# Reviewing a minibinder against Lactococcus lactis glyoxalase

A phenylalanine on a helix of the target, glyoxalase from Lactococcus lactis, marks a hydrophobic site bordered by charged residues and an open strand edge. A 93-residue minibinder was varied against this site. All structures and binding effects described here were inferred by computation, and none was observed in an experiment.

Target sequence: MAFNICVNLYVKEVEKEVDFFRSIGFLEIERHKMENSDSVVISPLSDGNAFLQIWDIEFIKKVSPEVANDKPSLLFTVYNIEELKSELEW

Starting binder sequence: PEYSNEPLTDGDERRAAMLLAIIVLENGRTMPIDEIIERGVEEVEDRLGLDLSSLIFRATFEDDPDGPIATVYVIDEDGEVMIIGVRLPYPNN

In silico complex, binder last:
């Protein structure tokens, strides 16, 4: 791989979204301190090339309103569907 | 079933969408998609203990040669859409 890719995800409650992704195996890679809420970079792999960066949507509405309504579709390739079912059902 | 009276988080919606996507993957070859969604949302509510009545769910099933793909659309009260896909590769490819 010649580069990394990071997709921005804008959410209402950053820490709760991070907790969700942790519950299905994602790892916190980086954390950026911000005024009202941290921004958090996560990935399913500690040394992979694909990342999600979780942002507080109210912050994004203030500083970059032109992108605040962007809703990326997320496609998960799953190799063990029974394991995923169990992780989703607390 | 017991449901929380707190507002749904983005994570709750995402968890619900992923479970529904699994149900679509399991039934998409044999059952009409509208029936899968109706019965599947009830199953998701029961499994997660969530009240999803404020949301609208749509879904598609694609029988791709490399493995089926389910795509779930979650539309909230404000009309905003969350899109989650789940792909299950065939083990024989």
């Amino acid at each position: 791989m010649a580069f990394n890719i990071c997709v921005n995800l804008y959410v209402k409650e950053v820490e709760k979204e991070v907790d969700f992704f942790r519950s299905i195996g994602f790892l916190e890679i980086e954390r950026h301190k911000m005024e009202n809420s941290d921004s958090v970079v996560i990935s399913p792999l500690s040394d992979g090339n694909a990342f999600l960066q979780i942002w507080d949507i109210e912050f994004i509405k203030k500083v970059s309103p032109e992108v605040a309504n962007d809703k990326p579709s997320l496609l998960f390739t799953v190799y063990n569907i029974e394991e995923l079912k169990s992780e989703l059902e607390w | 079933p017991e449901y929380s009276n707190e507002p749904l988080t983005d994570g709750d919606e995402r968890r619900a969408a992923m479970l529904l996507a699994i149900i679509v993957l399991e039934n998409g070859r044999t059952m009409p998609i509208d029936e899968i969604i109706e019965r599947g949302v009830e199953e998701v509510e029961d499994r997660l203990g969530l009240d999803l009545s404020s949301l609208i769910f749509r879904a598609t099933f694609e029988d791709d040669p490399d493995g089926p793909i389910a795509t779930v659309y979650v539309i909230d009260e404000d009309g905003e859409v969350m899109i989650i896909g789940v792909r299950l590769p065939y083990p024989n490819n």

The binder's first helix lay across that phenylalanine, Phe20, and reached target Ile81, Leu84 and Leu88. Its third strand paired with the target backbone at Leu74, Phe76 and Val78. Each mutant was made from and compared with the reference, the best design up to that point, initially the starting binder. All changes were in the binder.

## Ile22→Leu

Binder Ile22, in the first helix, rested against target Ile81, Leu84 and Lys85. The leucine mutant ranked level with the reference and was not kept. Leucine reached the same residues, suggesting that either branching pattern fitted.

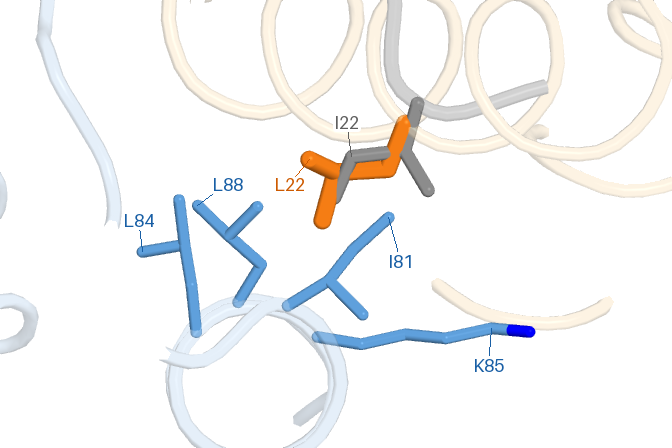
Ile22→Leu, with the old side chain gray, the new one orange, and target Ile81, Leu84, Lys85 and Leu88 blue. The close-ups each come from a single predicted structure, whose polar contacts are dashed; some don't hold up in repeat predictions, and the text doesn't count them.

## Arg87→Gln

In the third strand, binder Arg87 made backbone hydrogen bonds with target Phe76 and Val78. Changing it to glutamine left predicted affinity about the same. The bonds persisted, as is reasonable for a pairing that does not use the side chain.

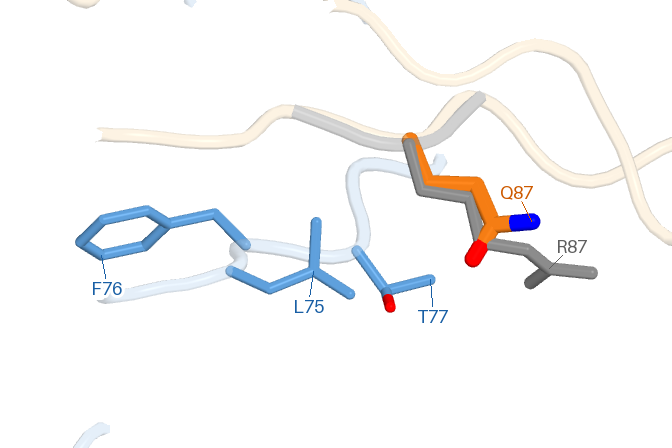
Arg87→Gln beside target Leu75, Phe76 and Thr77.

## Val86→Ile and Arg87→Tyr

This mutant put isoleucine at binder Val86, which touched target Val78, and tyrosine at the backbone-paired Arg87. It came out neither ahead nor behind in the prediction. Isoleucine still met Val78, while tyrosine kept the pairing and leaned on target Thr77. The extra surface apparently added little.

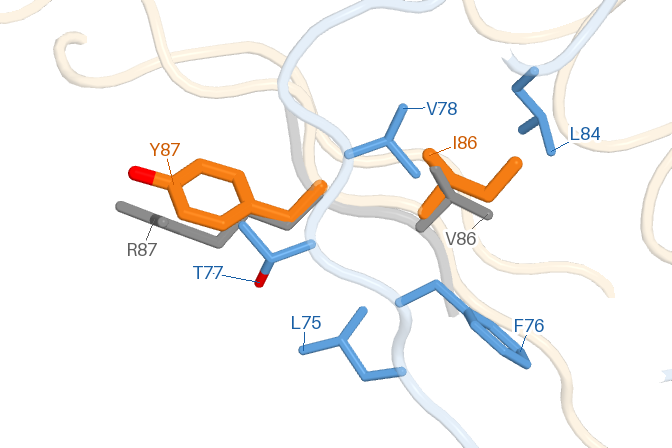
Val86→Ile and Arg87→Tyr near target Phe76, Thr77 and Val78.

## Ile22→Met and Leu48→Asn

Methionine replaced binder Ile22 against target Ile81, Leu84 and Lys85, and asparagine replaced second-helix Leu48, which grazed target Leu88 and Glu89. The ranking hardly moved. The flexible methionine extended to target Leu88 and Trp90, but binder Arg15 lost hydrogen bonds to target Ser23 and Glu87, so gains and losses may have cancelled.

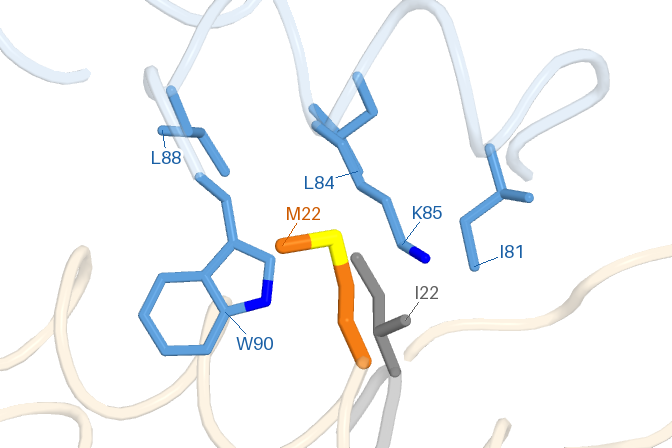
Ile22→Met among target Ile81, Leu84, Lys85, Leu88 and Trp90.

## Ser54→Lys and Leu88→Ala

Two binder loop residues changed: Ser54, with no lasting target contact, became lysine, and Leu88, which lay against target Ile81, became alanine. The mutant came out ahead in the prediction and became the reference, carrying both changes forward.

Lysine found no steady partner, and alanine still touched Ile81. Elsewhere, binder Met18 gained target Phe20, while binder Arg15 left target Trp90. These contacts did not clearly explain the gain, and neither change was tested alone.

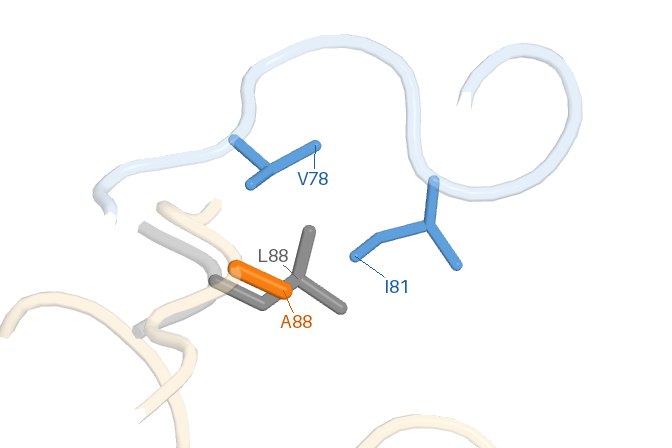
Binder Leu88→Ala beside target Val78 and Ile81.

## Met18→Val and Gly85→Ile

Binder Met18 reached from the first helix to target Phe20, Ile24, Phe76, Leu84 and Leu88, while binder Gly85 paired with target Leu74 and Phe76. Substituting valine and isoleucine, respectively, was expected to reduce affinity. Valine retained only Phe20, whereas isoleucine kept the pairing and added target Leu75. An underfilled hydrophobic pocket was a likely cause, though bulk at position 85 may also have mattered.

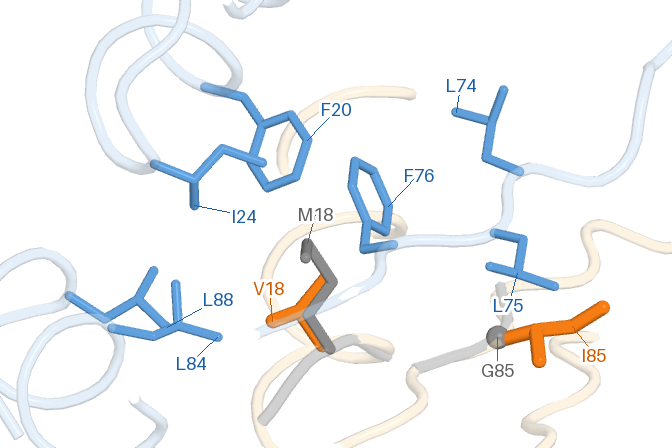
Met18→Val and Gly85→Ile with target Phe20, Ile24, Leu75, Phe76, Leu84 and Leu88.

## Asp63→Glu

Binder Asp63, a loop residue without a stable target partner, was lengthened to glutamate. The mutant ranked alongside the reference. No contacts changed, consistent with a charge-preserving swap outside the interface.

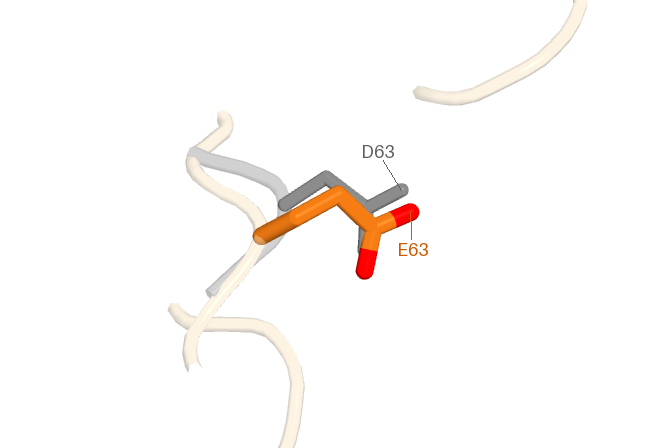
Asp63→Glu, with no target residue near enough to draw.

## Leu25→Phe and Arg87→Glu

Phenylalanine replaced first-helix Leu25, which brushed target Ile81, and glutamate replaced binder Arg87, which paired with the target strand and touched its Thr77. This mutant fell far behind in the prediction.

Locally, contacts grew: the ring settled on Ile81, and glutamate kept the pairing, met target Leu75 and hydrogen-bonded to Thr77. Binder Arg15, however, lost its hold on target Glu87 and Leu88. The larger ring may have disturbed the helix, or the charge reversal may have been costly; the contacts did not settle which.

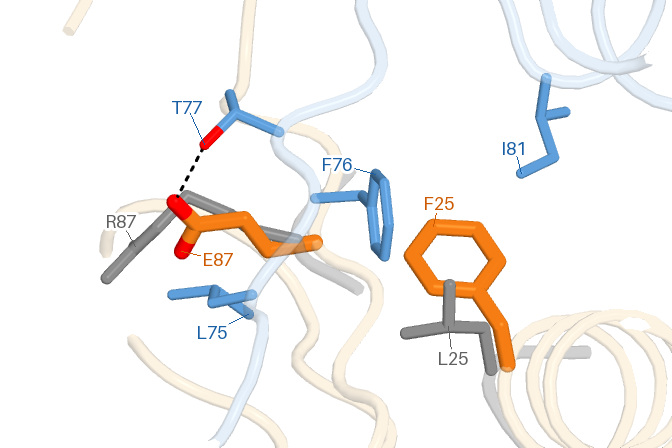
Leu25→Phe and Arg87→Glu with target Leu75, Phe76, Thr77 and Ile81.

## Leu8→Phe and Leu48→Val

Binder Leu8, whose loop backbone bonded to target Lys12, became phenylalanine, and binder Leu48, at the fringe of target Leu88 and Glu89, became valine. The pair ranked lower. Phenylalanine only skimmed Lys12, valine had no steady contact, and binder Ile22 lost target Ile81. Several small losses may have added up.

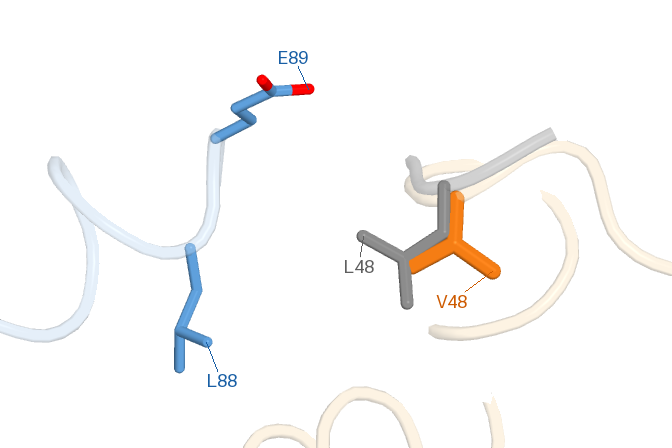
Leu48→Val near target Leu88 and Glu89.

## Arg15→Phe and Ile84→Tyr

First-helix Arg15 lay on target Phe20 and Leu88 and hydrogen-bonded to target Ser23 and the backbone of Glu87 and Leu88. Binder Ile84, in the third strand, covered target Leu74 and Phe76. Changing them to phenylalanine and tyrosine was expected to reduce affinity greatly.

Phenylalanine preserved the packing but could not supply the hydrogen bonds, and tyrosine scarcely reached the isoleucine's former partners. Both helix and strand lost interactions, so either change could have been responsible.

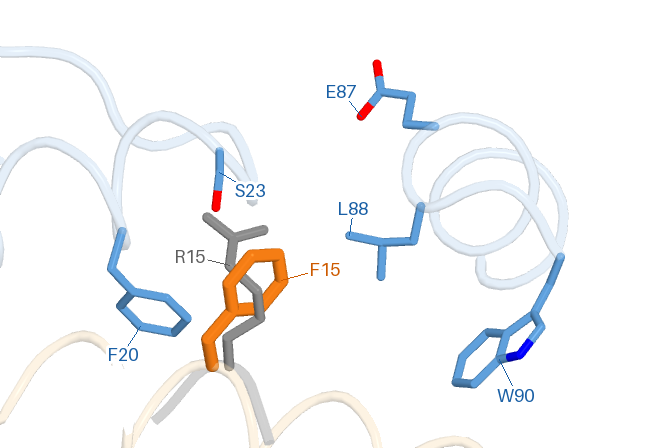
Arg15→Phe among target Phe20, Ser23, Glu87, Leu88 and Trp90.

## Arg15→Met and Arg47→Glu

Methionine replaced binder Arg15, with its packing and hydrogen bonds around target Phe20 and Leu88, and glutamate replaced second-helix Arg47, which formed a salt bridge with target Glu89. The mutant ranked far lower. It could not be placed reliably on the target, so its contacts were unknown. Losing hydrogen-bond donors while bringing an acid toward Glu89 was a plausible cause.

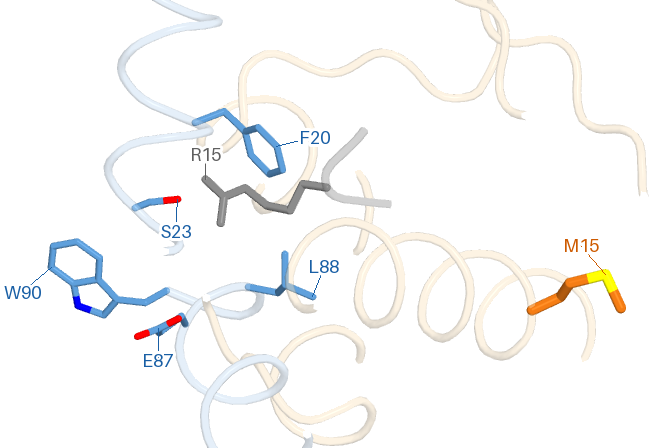
Arg15→Met, overlaid on the reference pose, with target Phe20, Ser23, Glu87, Leu88 and Trp90.

## Leu19→Tyr

Binder Leu19, in the first helix, made only glancing contact with target Lys85, Leu88 and Glu89. With tyrosine there, the prediction was essentially unchanged. Tyrosine lay against target Leu88 and Trp90 and bonded to the Leu88 backbone, while binder Arg15 gave up target Glu87 and Leu88. One residue seemed to have taken over part of the other's role.

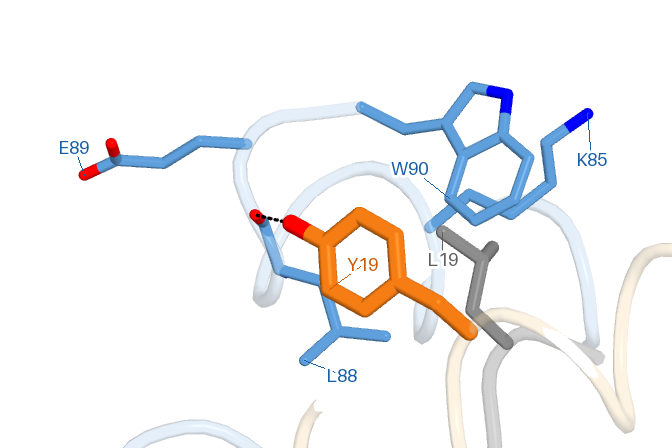
Leu19→Tyr beside target Lys85, Leu88, Glu89 and Trp90.

## Gly11→Ala

Near the start of the first helix, binder Gly11 made a backbone hydrogen bond to target Glu17. Alanine here was expected to enhance affinity, and the mutant became the reference for subsequent changes.

The bond remained, and the new methyl group nestled against target Lys16, Glu17 and Phe20. As the only change, alanine accounted for the gain. It probably filled a small gap, and its greater preference for helices may also have helped.

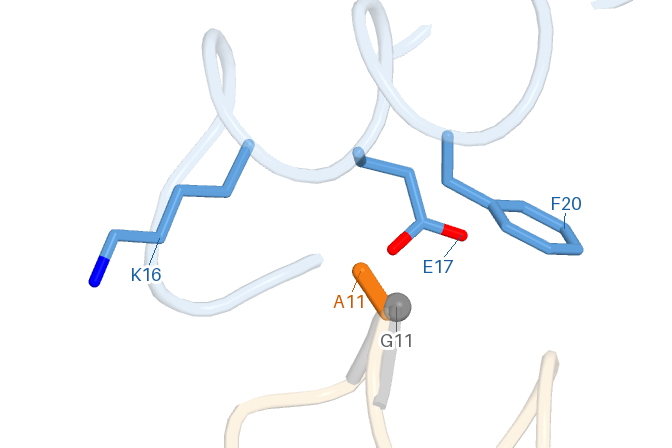
Gly11→Ala against target Lys16, Glu17 and Phe20.

## Glu26→Gln

First-helix Glu26 formed a salt bridge with target Lys85 but sat near the like charge of target Glu82. The glutamine mutant finished about even with the reference. Its neutral amide hydrogen-bonded to both residues, so relief from repulsion may have offset the lost attraction.

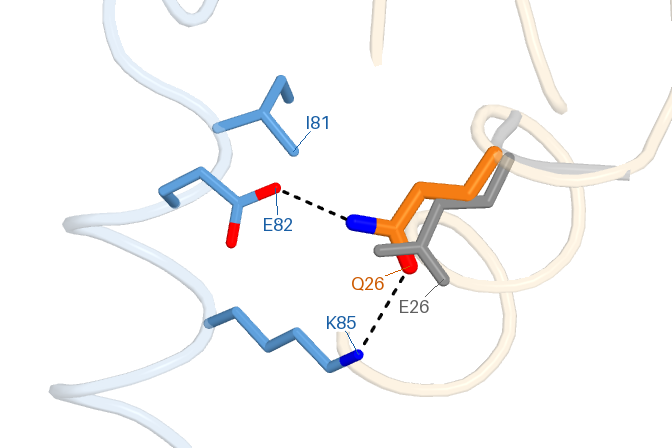
Glu26→Gln near target Ile81, Glu82 and Lys85.

## Asp10→Asn and Ile22→Arg

Asparagine replaced binder Asp10, which touched target Val11 and bonded to the Lys12 backbone, and arginine replaced binder Ile22 on target Ile81, Leu84 and Lys85. The mutant came out far behind in the prediction.

Asparagine kept the old contacts. Arginine bridged to target Glu82, but left Leu84 and brought positive charge close to Lys85, whose salt bridge with binder Glu26 disappeared. Since leucine and methionine had been tolerated, charge at position 22 was the likelier cause, though it was not isolated.

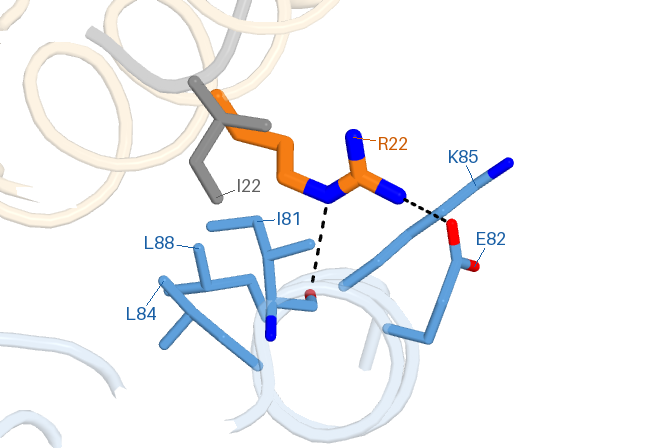
Ile22→Arg among target Ile81, Glu82, Leu84, Lys85 and Leu88.

## Thr9→His

Binder Thr9, in the loop before the first helix, lightly touched target Glu13 and Lys16. Histidine made no appreciable difference to the ranking. It engaged both more closely and hydrogen-bonded to Glu13, but binder Leu8 lost its bond to target Lys12, possibly an even trade.

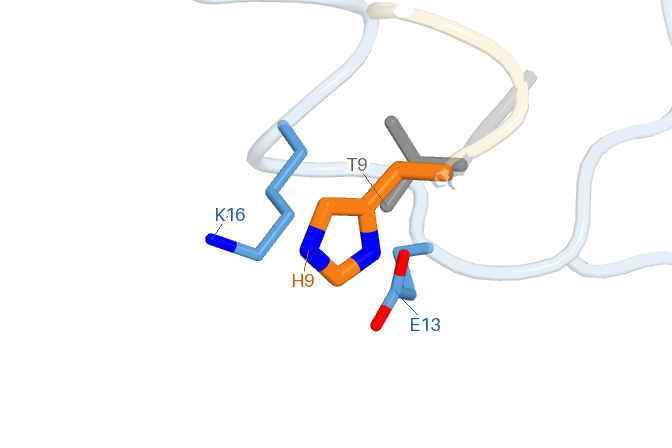
Thr9→His beside target Glu13 and Lys16.

## Arg14→Glu and Arg47→Asp

First-helix Arg14 lay on target Leu9, Phe20 and Phe21 and bridged to Glu17, while binder Arg47 bridged to target Glu89 near Lys85. Turning them into glutamate and aspartate left the mutant roughly tied with the reference. Both salt bridges gave way to like-charge neighbours, and position 14 kept only its Phe20 packing. The contacts did not explain this tolerance.

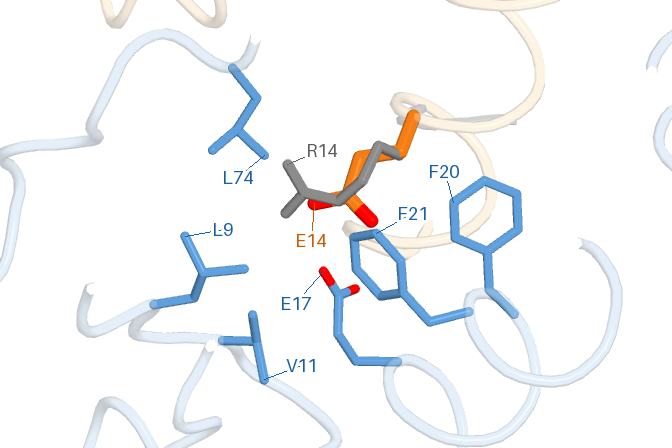
Arg14→Glu with target Leu9, Glu17, Phe20 and Phe21.

## Arg15→Ser and Glu26→Val

Binder Arg15, resting on target Phe20 and Leu88 and bonded to the latter's backbone, became serine. Binder Glu26, the partner of target Lys85, became valine. A large reduction in affinity was expected.

The binder shifted on the target, with serine touching only Phe20 and valine meeting target Ile81, Lys85 and Glu89. Every mutant lacking Arg15 had ranked far lower, which suggested an anchoring role, although each carried a second change.

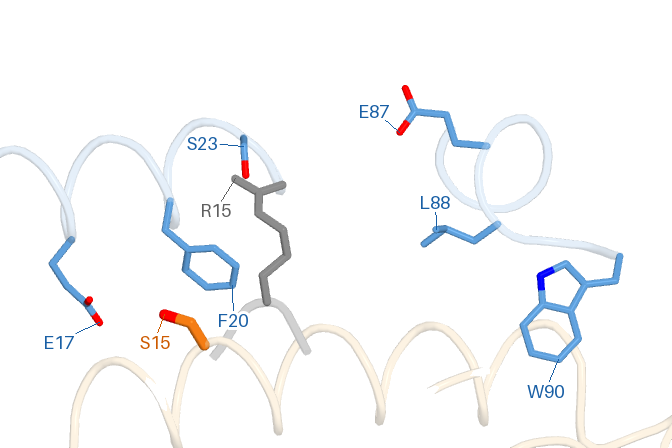
Arg15→Ser with target Glu17, Phe20, Ser23, Glu87, Leu88 and Trp90.

## Thr9→Lys and Gly85→Phe

Lysine replaced binder Thr9 at the edge of target Glu13 and Lys16, and phenylalanine replaced binder Gly85, paired with target Leu74 and Phe76. The mutant ranked lower. Lysine touched Glu13, and the ring lay over target Ser73 and Leu75 with the pairing intact. However, binder Ile84 lost Leu74, and binder Leu8 lost its bond to target Lys12. Bulk at position 85 may have unsettled neighbouring packing, but the lysine could not be ruled out.

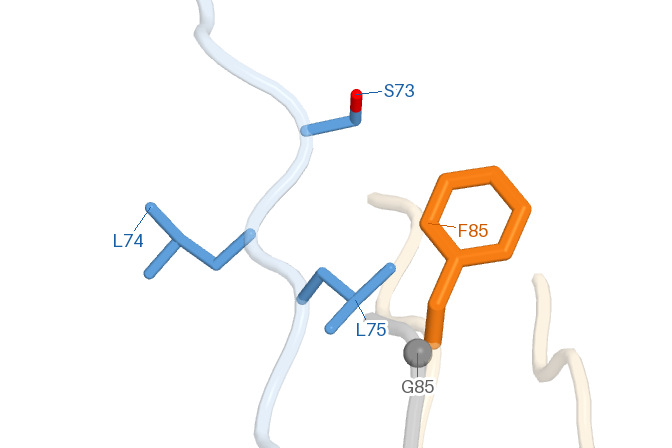
Gly85→Phe beside target Ser73, Leu74 and Leu75.

## The design with Gly11→Ala, Ser54→Lys and Leu88→Ala

The best design overall carried these three changes. It ranked higher than the starting binder, and its interface was predicted with confidence.

Final binder sequence: PEYSNEPLTDADERRAAMLLAIIVLENGRTMPIDEIIERGVEEVEDRLGLDLSKLIFRATFEDDPDGPIATVYVIDEDGEVMIIGVRAPYPNN

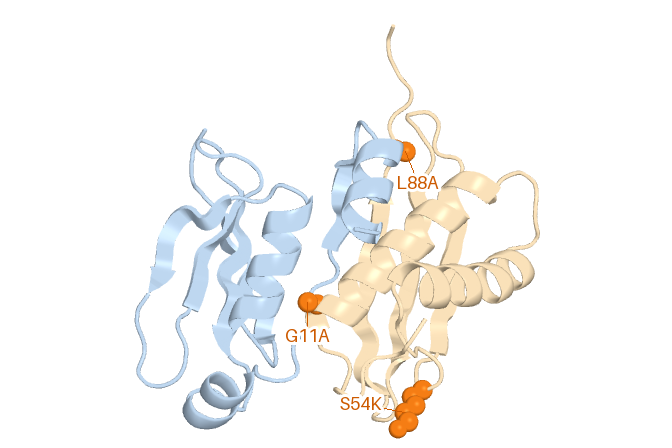
The whole final complex, with the target pale blue, the binder pale orange and the side chains that differ from the start as orange spheres.

## What this target wants from a binder

The predictions favored a helix covering the hydrophobic surface around target Phe20, beside a strand paired with target Leu74, Phe76 and Val78. On the binder helix, they favored alanine at 11, arginine at 15 for both packing and hydrogen bonding, a long nonpolar side chain such as methionine at 18, and isoleucine, leucine or methionine at 22. On the binder strand, they favored isoleucine at 84, glycine at 85 and valine or isoleucine at 86, while position 87 accepted arginine, glutamine or tyrosine. Binder Lys54 and Ala88 were supported only as a pair, and extra peripheral contacts did not reliably help.

The predictions argued against replacing binder Arg15, shortening Met18, placing arginine at 22, or enlarging positions 84 and 85. They also disfavored Phe25 with Glu87, and Phe8 with Val48, in the binder. All these cautions came from double mutants, so the share of each individual change remained an inference.